A phenylalanine in a loop, with an isoleucine beside it, marks the binding site on the head decoration protein of Raoultella sp. 10-1. The binder is a helical miniprotein of 76 residues. All structures and binding changes here are computed predictions, not laboratory measurements.

Target sequence: MLTDIEDRSFRDVCIYRDDPIFSHYTKTFATLAVDTVPGTLLASDGTAYASGSDILIALDSHKAGANVPVIVVDRGVVLNRAGLIGTNATAVANAIAAIKAAGLNRVSE

Starting binder: SNPSESESLSDEEVRELYRRFKRMGEKNPERFDSNMQQIARAVGVPDGKPSEEQALEFFRRNAGKLKRRVADLENN

The binder starts with F21, N35, L66 and R69 around target F22, and Q38, I39 and F58 around target I21. Its second helix also follows the target strand from H24 to T28. Each design mutates the baseline, meaning the best binder so far.

The first design is I39→V + D72→P. I39, in helix 2, rests on target I21, while D72, in helix 3, grazes target R75. Introduced into the baseline, the pair produces a large loss in predicted binding. No reliable complex emerges. Proline may disrupt the helix, though valine could also loosen the packing.

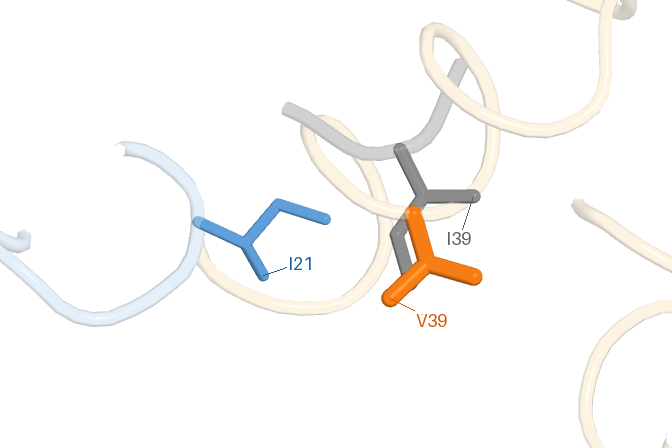
I39→V beside target I21, with the old side chain gray, the new one orange and the target blue. In every panel, a dashed line is a polar contact in that particular model; the text goes by what most predictions agree on, which may be fewer bonds.

R31→Q + D72→L changes D72 again, along with the helix 2 arginine that lies against target Y25 and forms a salt bridge with target D74. The bottom line is much poorer predicted binding. The binder's placement becomes uncertain, possibly because glutamine cannot replace the charge pair, although leucine may contribute.

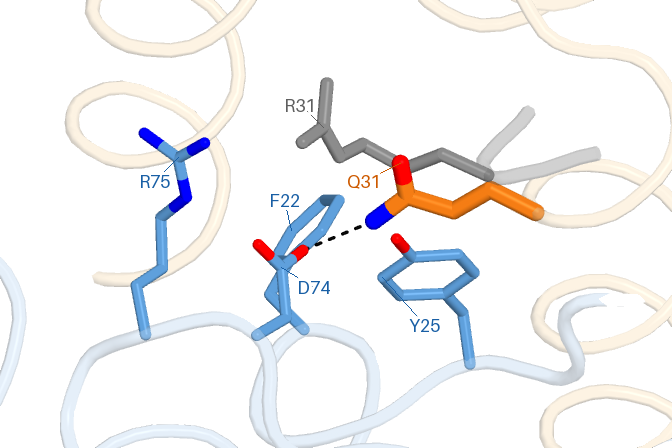
R31→Q near target F22, Y25, D74 and R75.

Next comes N35→D + R69→L. Both original residues touch target F22; N35 also hydrogen-bonds to the target's I21 backbone, and R69 forms salt bridges with target D18 and D19. Computationally, this design binds far less favorably than the baseline, with no dependable pose. Adding negative charge and removing positive charge near an acidic loop may be responsible.

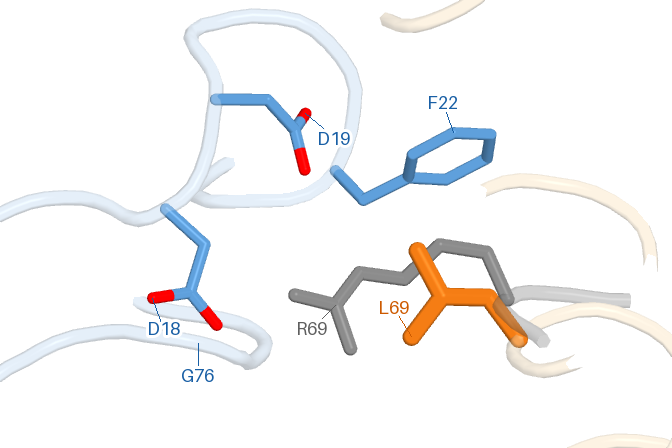
R69→L, overlaid on the earlier pose, near target D18, D19 and F22.

R69→A + D72→S shortens that same arginine and replaces the aspartate near target R75. Together, the mutations produce a predicted gain in binding and are carried forward. A69 still touches target F22, and S72 hydrogen-bonds to target R75, including through backbone. The R69 salt bridges thus appear dispensable here, though neither mutation can be credited alone.

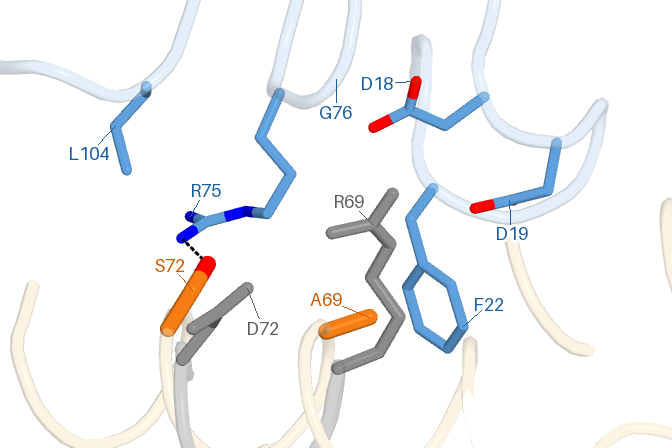
R69→A + D72→S with target D18, D19, F22 and R75.

F21→S + R31→Q removes the helix 1 ring that meets target F22 and the arginine paired with target D74. The upshot is much poorer predicted binding. No trustworthy pose remains. Both designs containing Q31 fare badly, but each carries a second mutation that could matter.

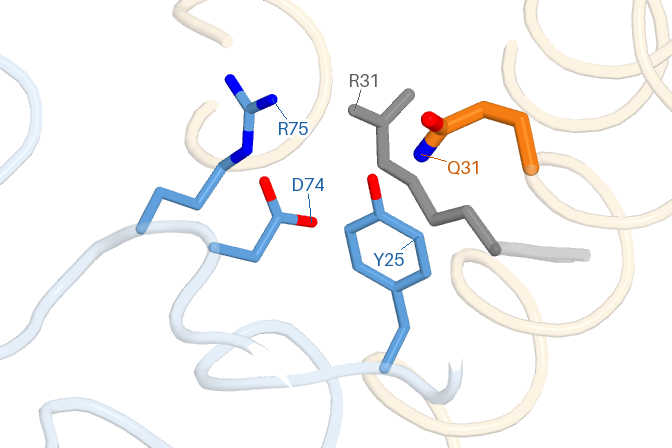
R31→Q, overlaid on the earlier pose, near target Y25, D74 and R75.

F21→A + A69→V shrinks one neighbor of target F22 and enlarges another. In the model, this design binds less favorably than the baseline. V69 touches target F22, but binder A21 and L73 lose that contact. A new salt bridge from binder K65 to target D19 apparently cannot offset the thinner packing.

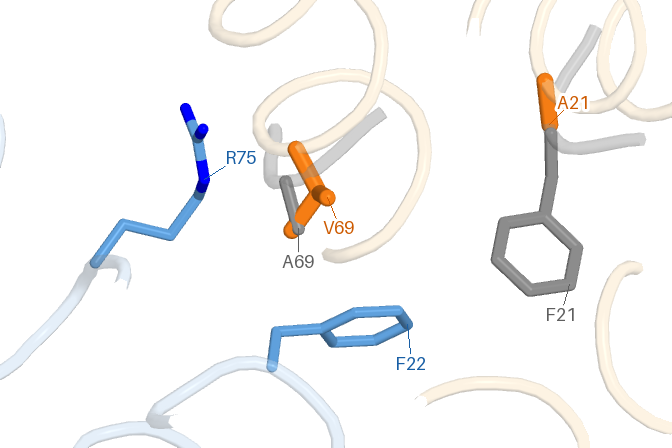
F21→A + A69→V near target F22 and R75.

N62→S alters a helix 3 residue with no consistent target contact. Placed in the baseline, it produces a loss in predicted binding. Serine makes no consistent contact either, so the contacts leave this result unexplained.

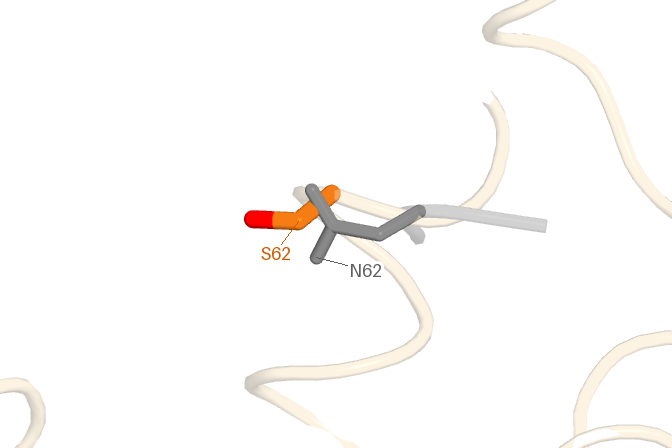
N62→S, with no target residue close enough to draw.

L66→M + S72→A changes a helix 3 leucine lying on target F22 and the serine bonded to target R75. The result is far poorer predicted binding. The complex cannot be modelled with confidence. Losing the serine hydroxyl is a plausible cause, but this pair alone cannot establish it.

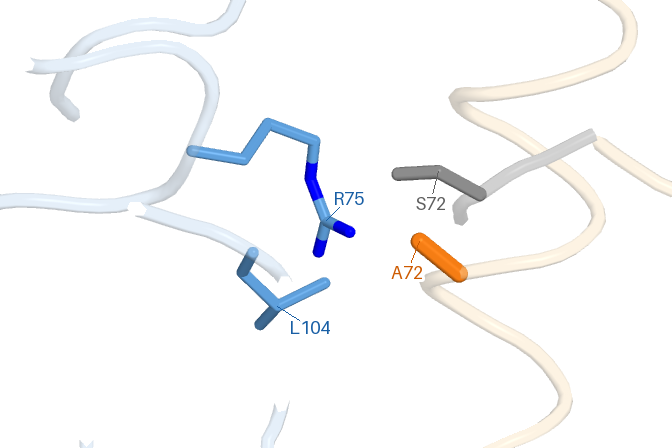
S72→A near target R75 and L104.

In E30→G + I39→L, the original glutamate touches target K27 and hydrogen-bonds to target T28, while the isoleucine meets target I21. Computationally, binding compares very unfavorably with the baseline. No reliable pose is found. Glycine removes a polar side chain and may destabilize helix 2, and leucine may fit differently.

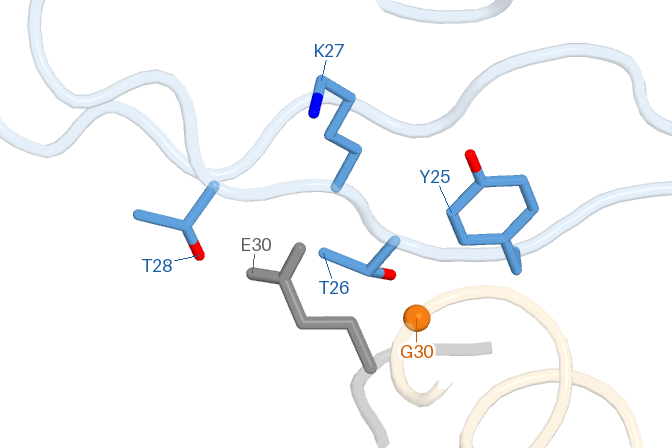
E30→G, overlaid on the earlier pose, beside target Y25 through T28.

R31→H changes only the arginine contacting target Y25 and D74. On its own, it produces a large predicted loss. Histidine retains the tyrosine contact but offers target D74 a hydrogen bond in place of a salt bridge, and binder S72 loses its bonds to target R75. Arginine's reach and charge both seem useful here.

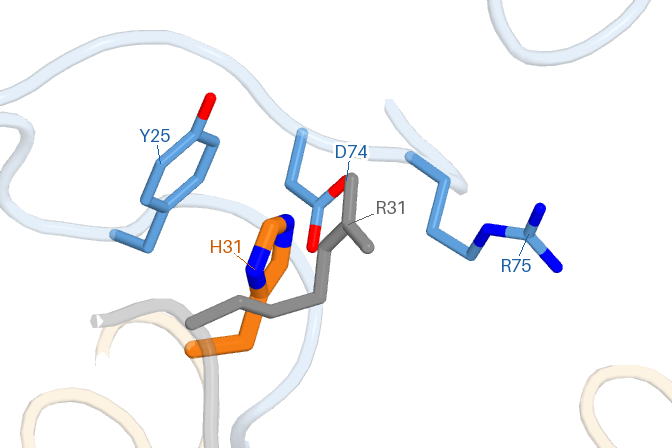
R31→H with target Y25, D74 and R75.

N28→F + A42→L enlarges a loop residue that skims target Y25 and a helix 2 residue with no regular contact. The bottom line is much weaker predicted binding. F28 finds no lasting partner. L42 reaches target I21, but binder F21 leaves target F22 and binder Q38 loses its bond to the target's I21 backbone. The added bulk may displace existing contacts.

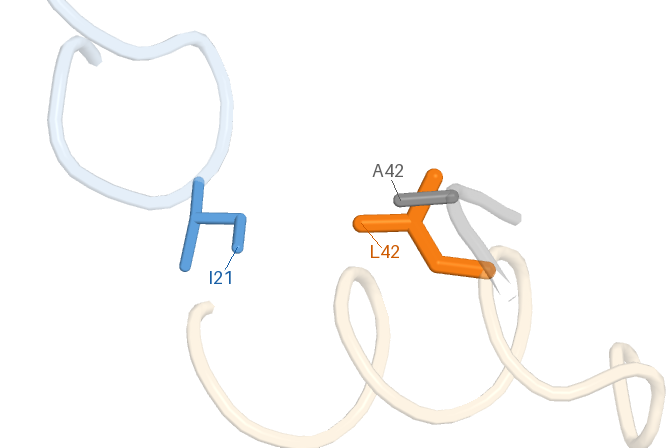
A42→L beside target I21.

In S34→T + L73→V, the serine lies against target Y25 and bonds to the target's T26 backbone, while the leucine spans target F22 and R75. As modelled, this design binds far less favorably than the baseline. T34 keeps serine's contacts, but V73 misses target F22 and binder S72 loses its bonds to target R75. Valine's shorter reach or threonine's extra methyl could be unsettling the fit.

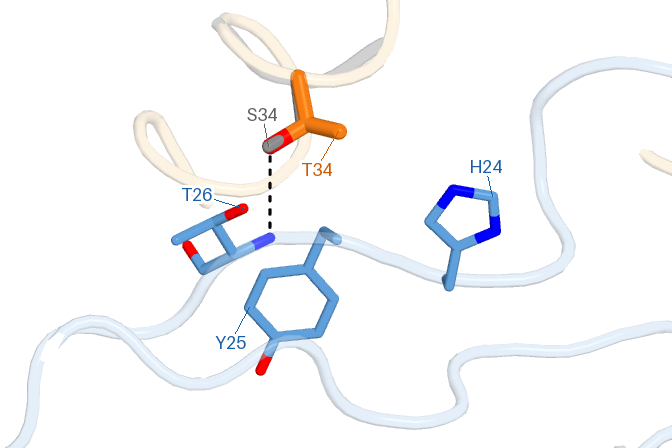
S34→T beside target H24, Y25 and T26.

K65→R replaces a helix 3 lysine that hydrogen-bonds to the target's D18 backbone. Introduced into the baseline, it produces no net change in predicted binding and is not kept. Arginine forms a salt bridge with target D19 instead, apparently an even trade.

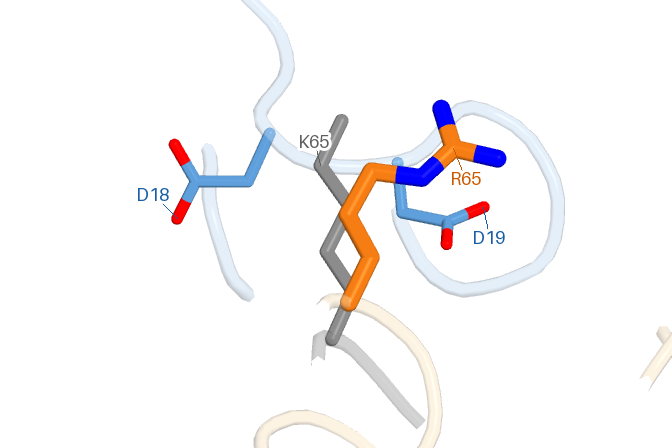
K65→R near target D18 and D19.

Q38→N shortens a helix 2 residue that bonds to target H24 and the backbone of target P20 and I21. Predicted binding is essentially unaffected, and the baseline keeps Q38. Asparagine retains only the packing and backbone bond at target I21, suggesting that the other contacts matter less.

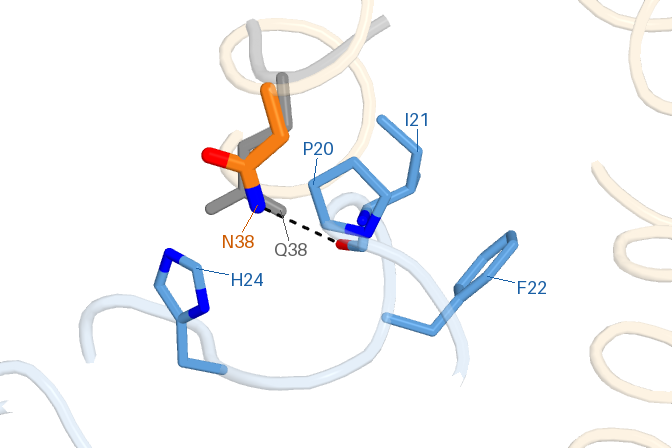
Q38→N with target P20, I21, F22 and H24.

F21→Y adds a hydroxyl to the binder ring resting on target F22. Computationally, this design binds much less favorably than the baseline. It has no convincing pose, perhaps because a snug nonpolar site cannot accommodate the polar group.

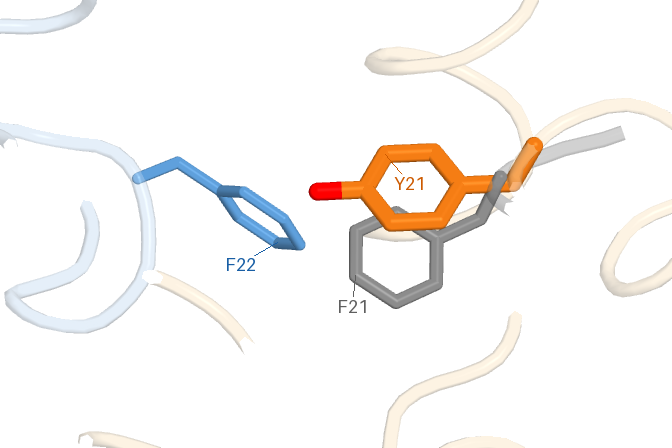
F21→Y beside target F22.

L66→M now changes the leucine on target F22 by itself. It produces a gain in predicted binding and joins the baseline. Methionine touches the same ring, and its flexible chain may fit better. The earlier loss with L66→M + S72→A therefore points to the removal of serine.

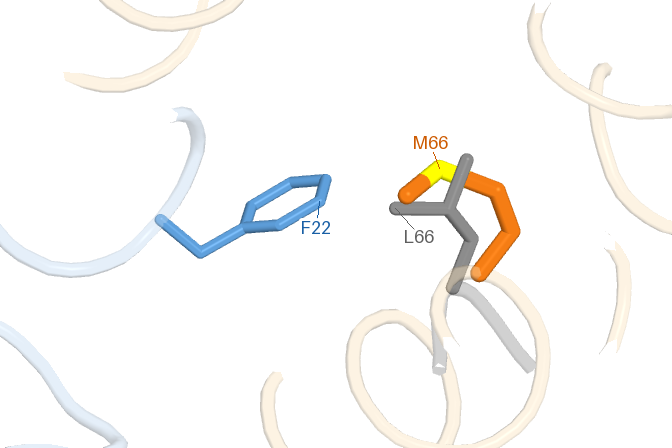
L66→M beside target F22.

F58→V + K65→R changes a helix 3 ring lying on target I21 and a lysine that now only brushes target D18 and D19. The upshot is improved predicted binding, and both are kept. V58 scarcely reaches target I21, R65 bonds to the target's D18 backbone, and binder M66 spreads onto target D19 and I21, while binder Q38 gives up some loop contacts. Helix 3 may be settling differently, but neither mutation is isolated on this baseline.

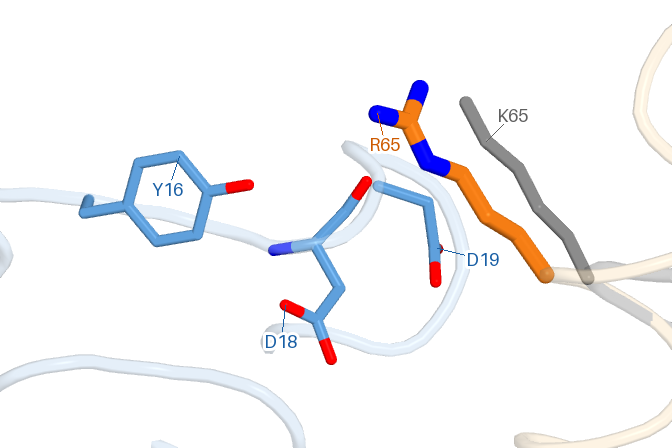
K65→R near target Y16, D18 and D19.

A69→V + L73→I alters two neighbors of target F22, the second also touching target R75. In the model, binding compares unfavorably with the baseline. V69 stays on the ring, but I73 loses it, and binder M66 withdraws from target D19 and I21. Side chains that branch close to the backbone may suit this helix face poorly.

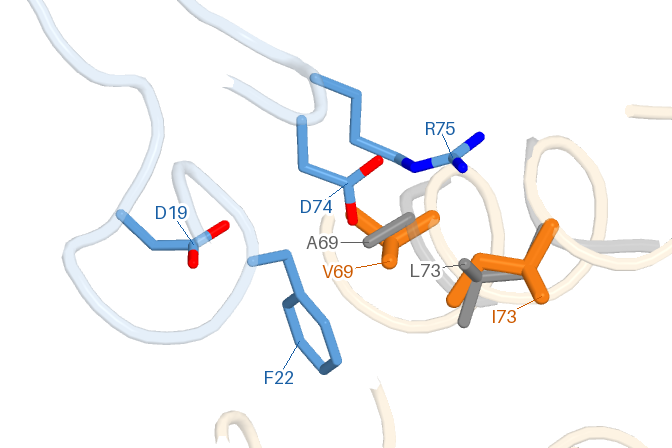
A69→V + L73→I near target D19, F22, D74 and R75.

S34→W replaces the serine contacting target Y25 and the target's T26 backbone. Added to the baseline, it produces a large loss in predicted binding. Tryptophan covers target H24 through T26 and bonds to the H24 backbone, but binder Q38 loses its hydrogen bonds to target I21 and H24. The bulky ring probably crowds out that polar network.

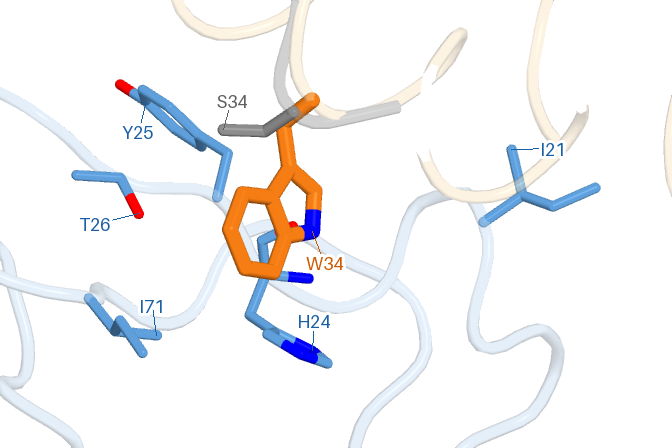
S34→W with target I21, H24, Y25 and T26.

The best design carries F58→V + K65→R + L66→M + R69→A + D72→S. Its interface is confidently modelled, and it is predicted to bind far better than the starting binder.

Final binder: SNPSESESLSDEEVRELYRRFKRMGEKNPERFDSNMQQIARAVGVPDGKPSEEQALEVFRRNAGRMKRAVASLENN

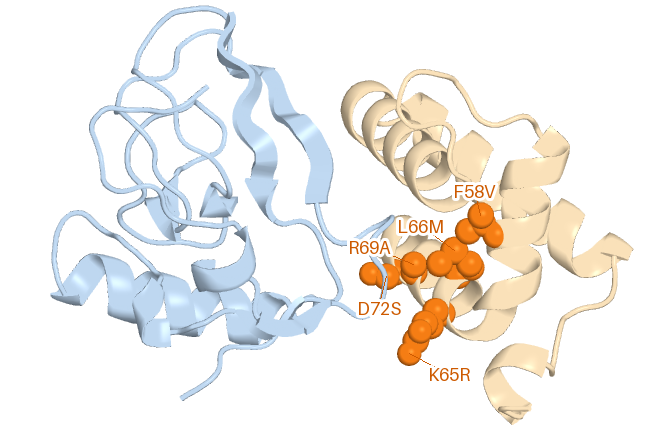
The final complex, with the target pale blue, the binder pale orange and mutated side chains as orange spheres.

The predictions favor a closely fitted nonpolar surface around target I21 and F22, built from binder F21, I39, a flexible M66, a small A69 and L73. Around it, they favor arginine at binder position 31 for target D74 and serine at 72 for target R75. Along the target's strand and adjoining loop, the best design keeps hydrogen bonds from binder E30, a small S34, N35 and an amide at 38, where glutamine and asparagine perform similarly. Binder R65, adopted together with V58, faces the acidic loop.

The predictions argue against tyrosine at binder position 21, histidine at 31, tryptophan at 34 and serine at 62. Paired mutations also caution, less directly, against shrinking F21, adding bulk at 42, branching near the backbone at 69 or 73, and putting proline or glycine in the contact helices. Against this target, a new contact is not expected to help if it displaces the packing and hydrogen bonds already there.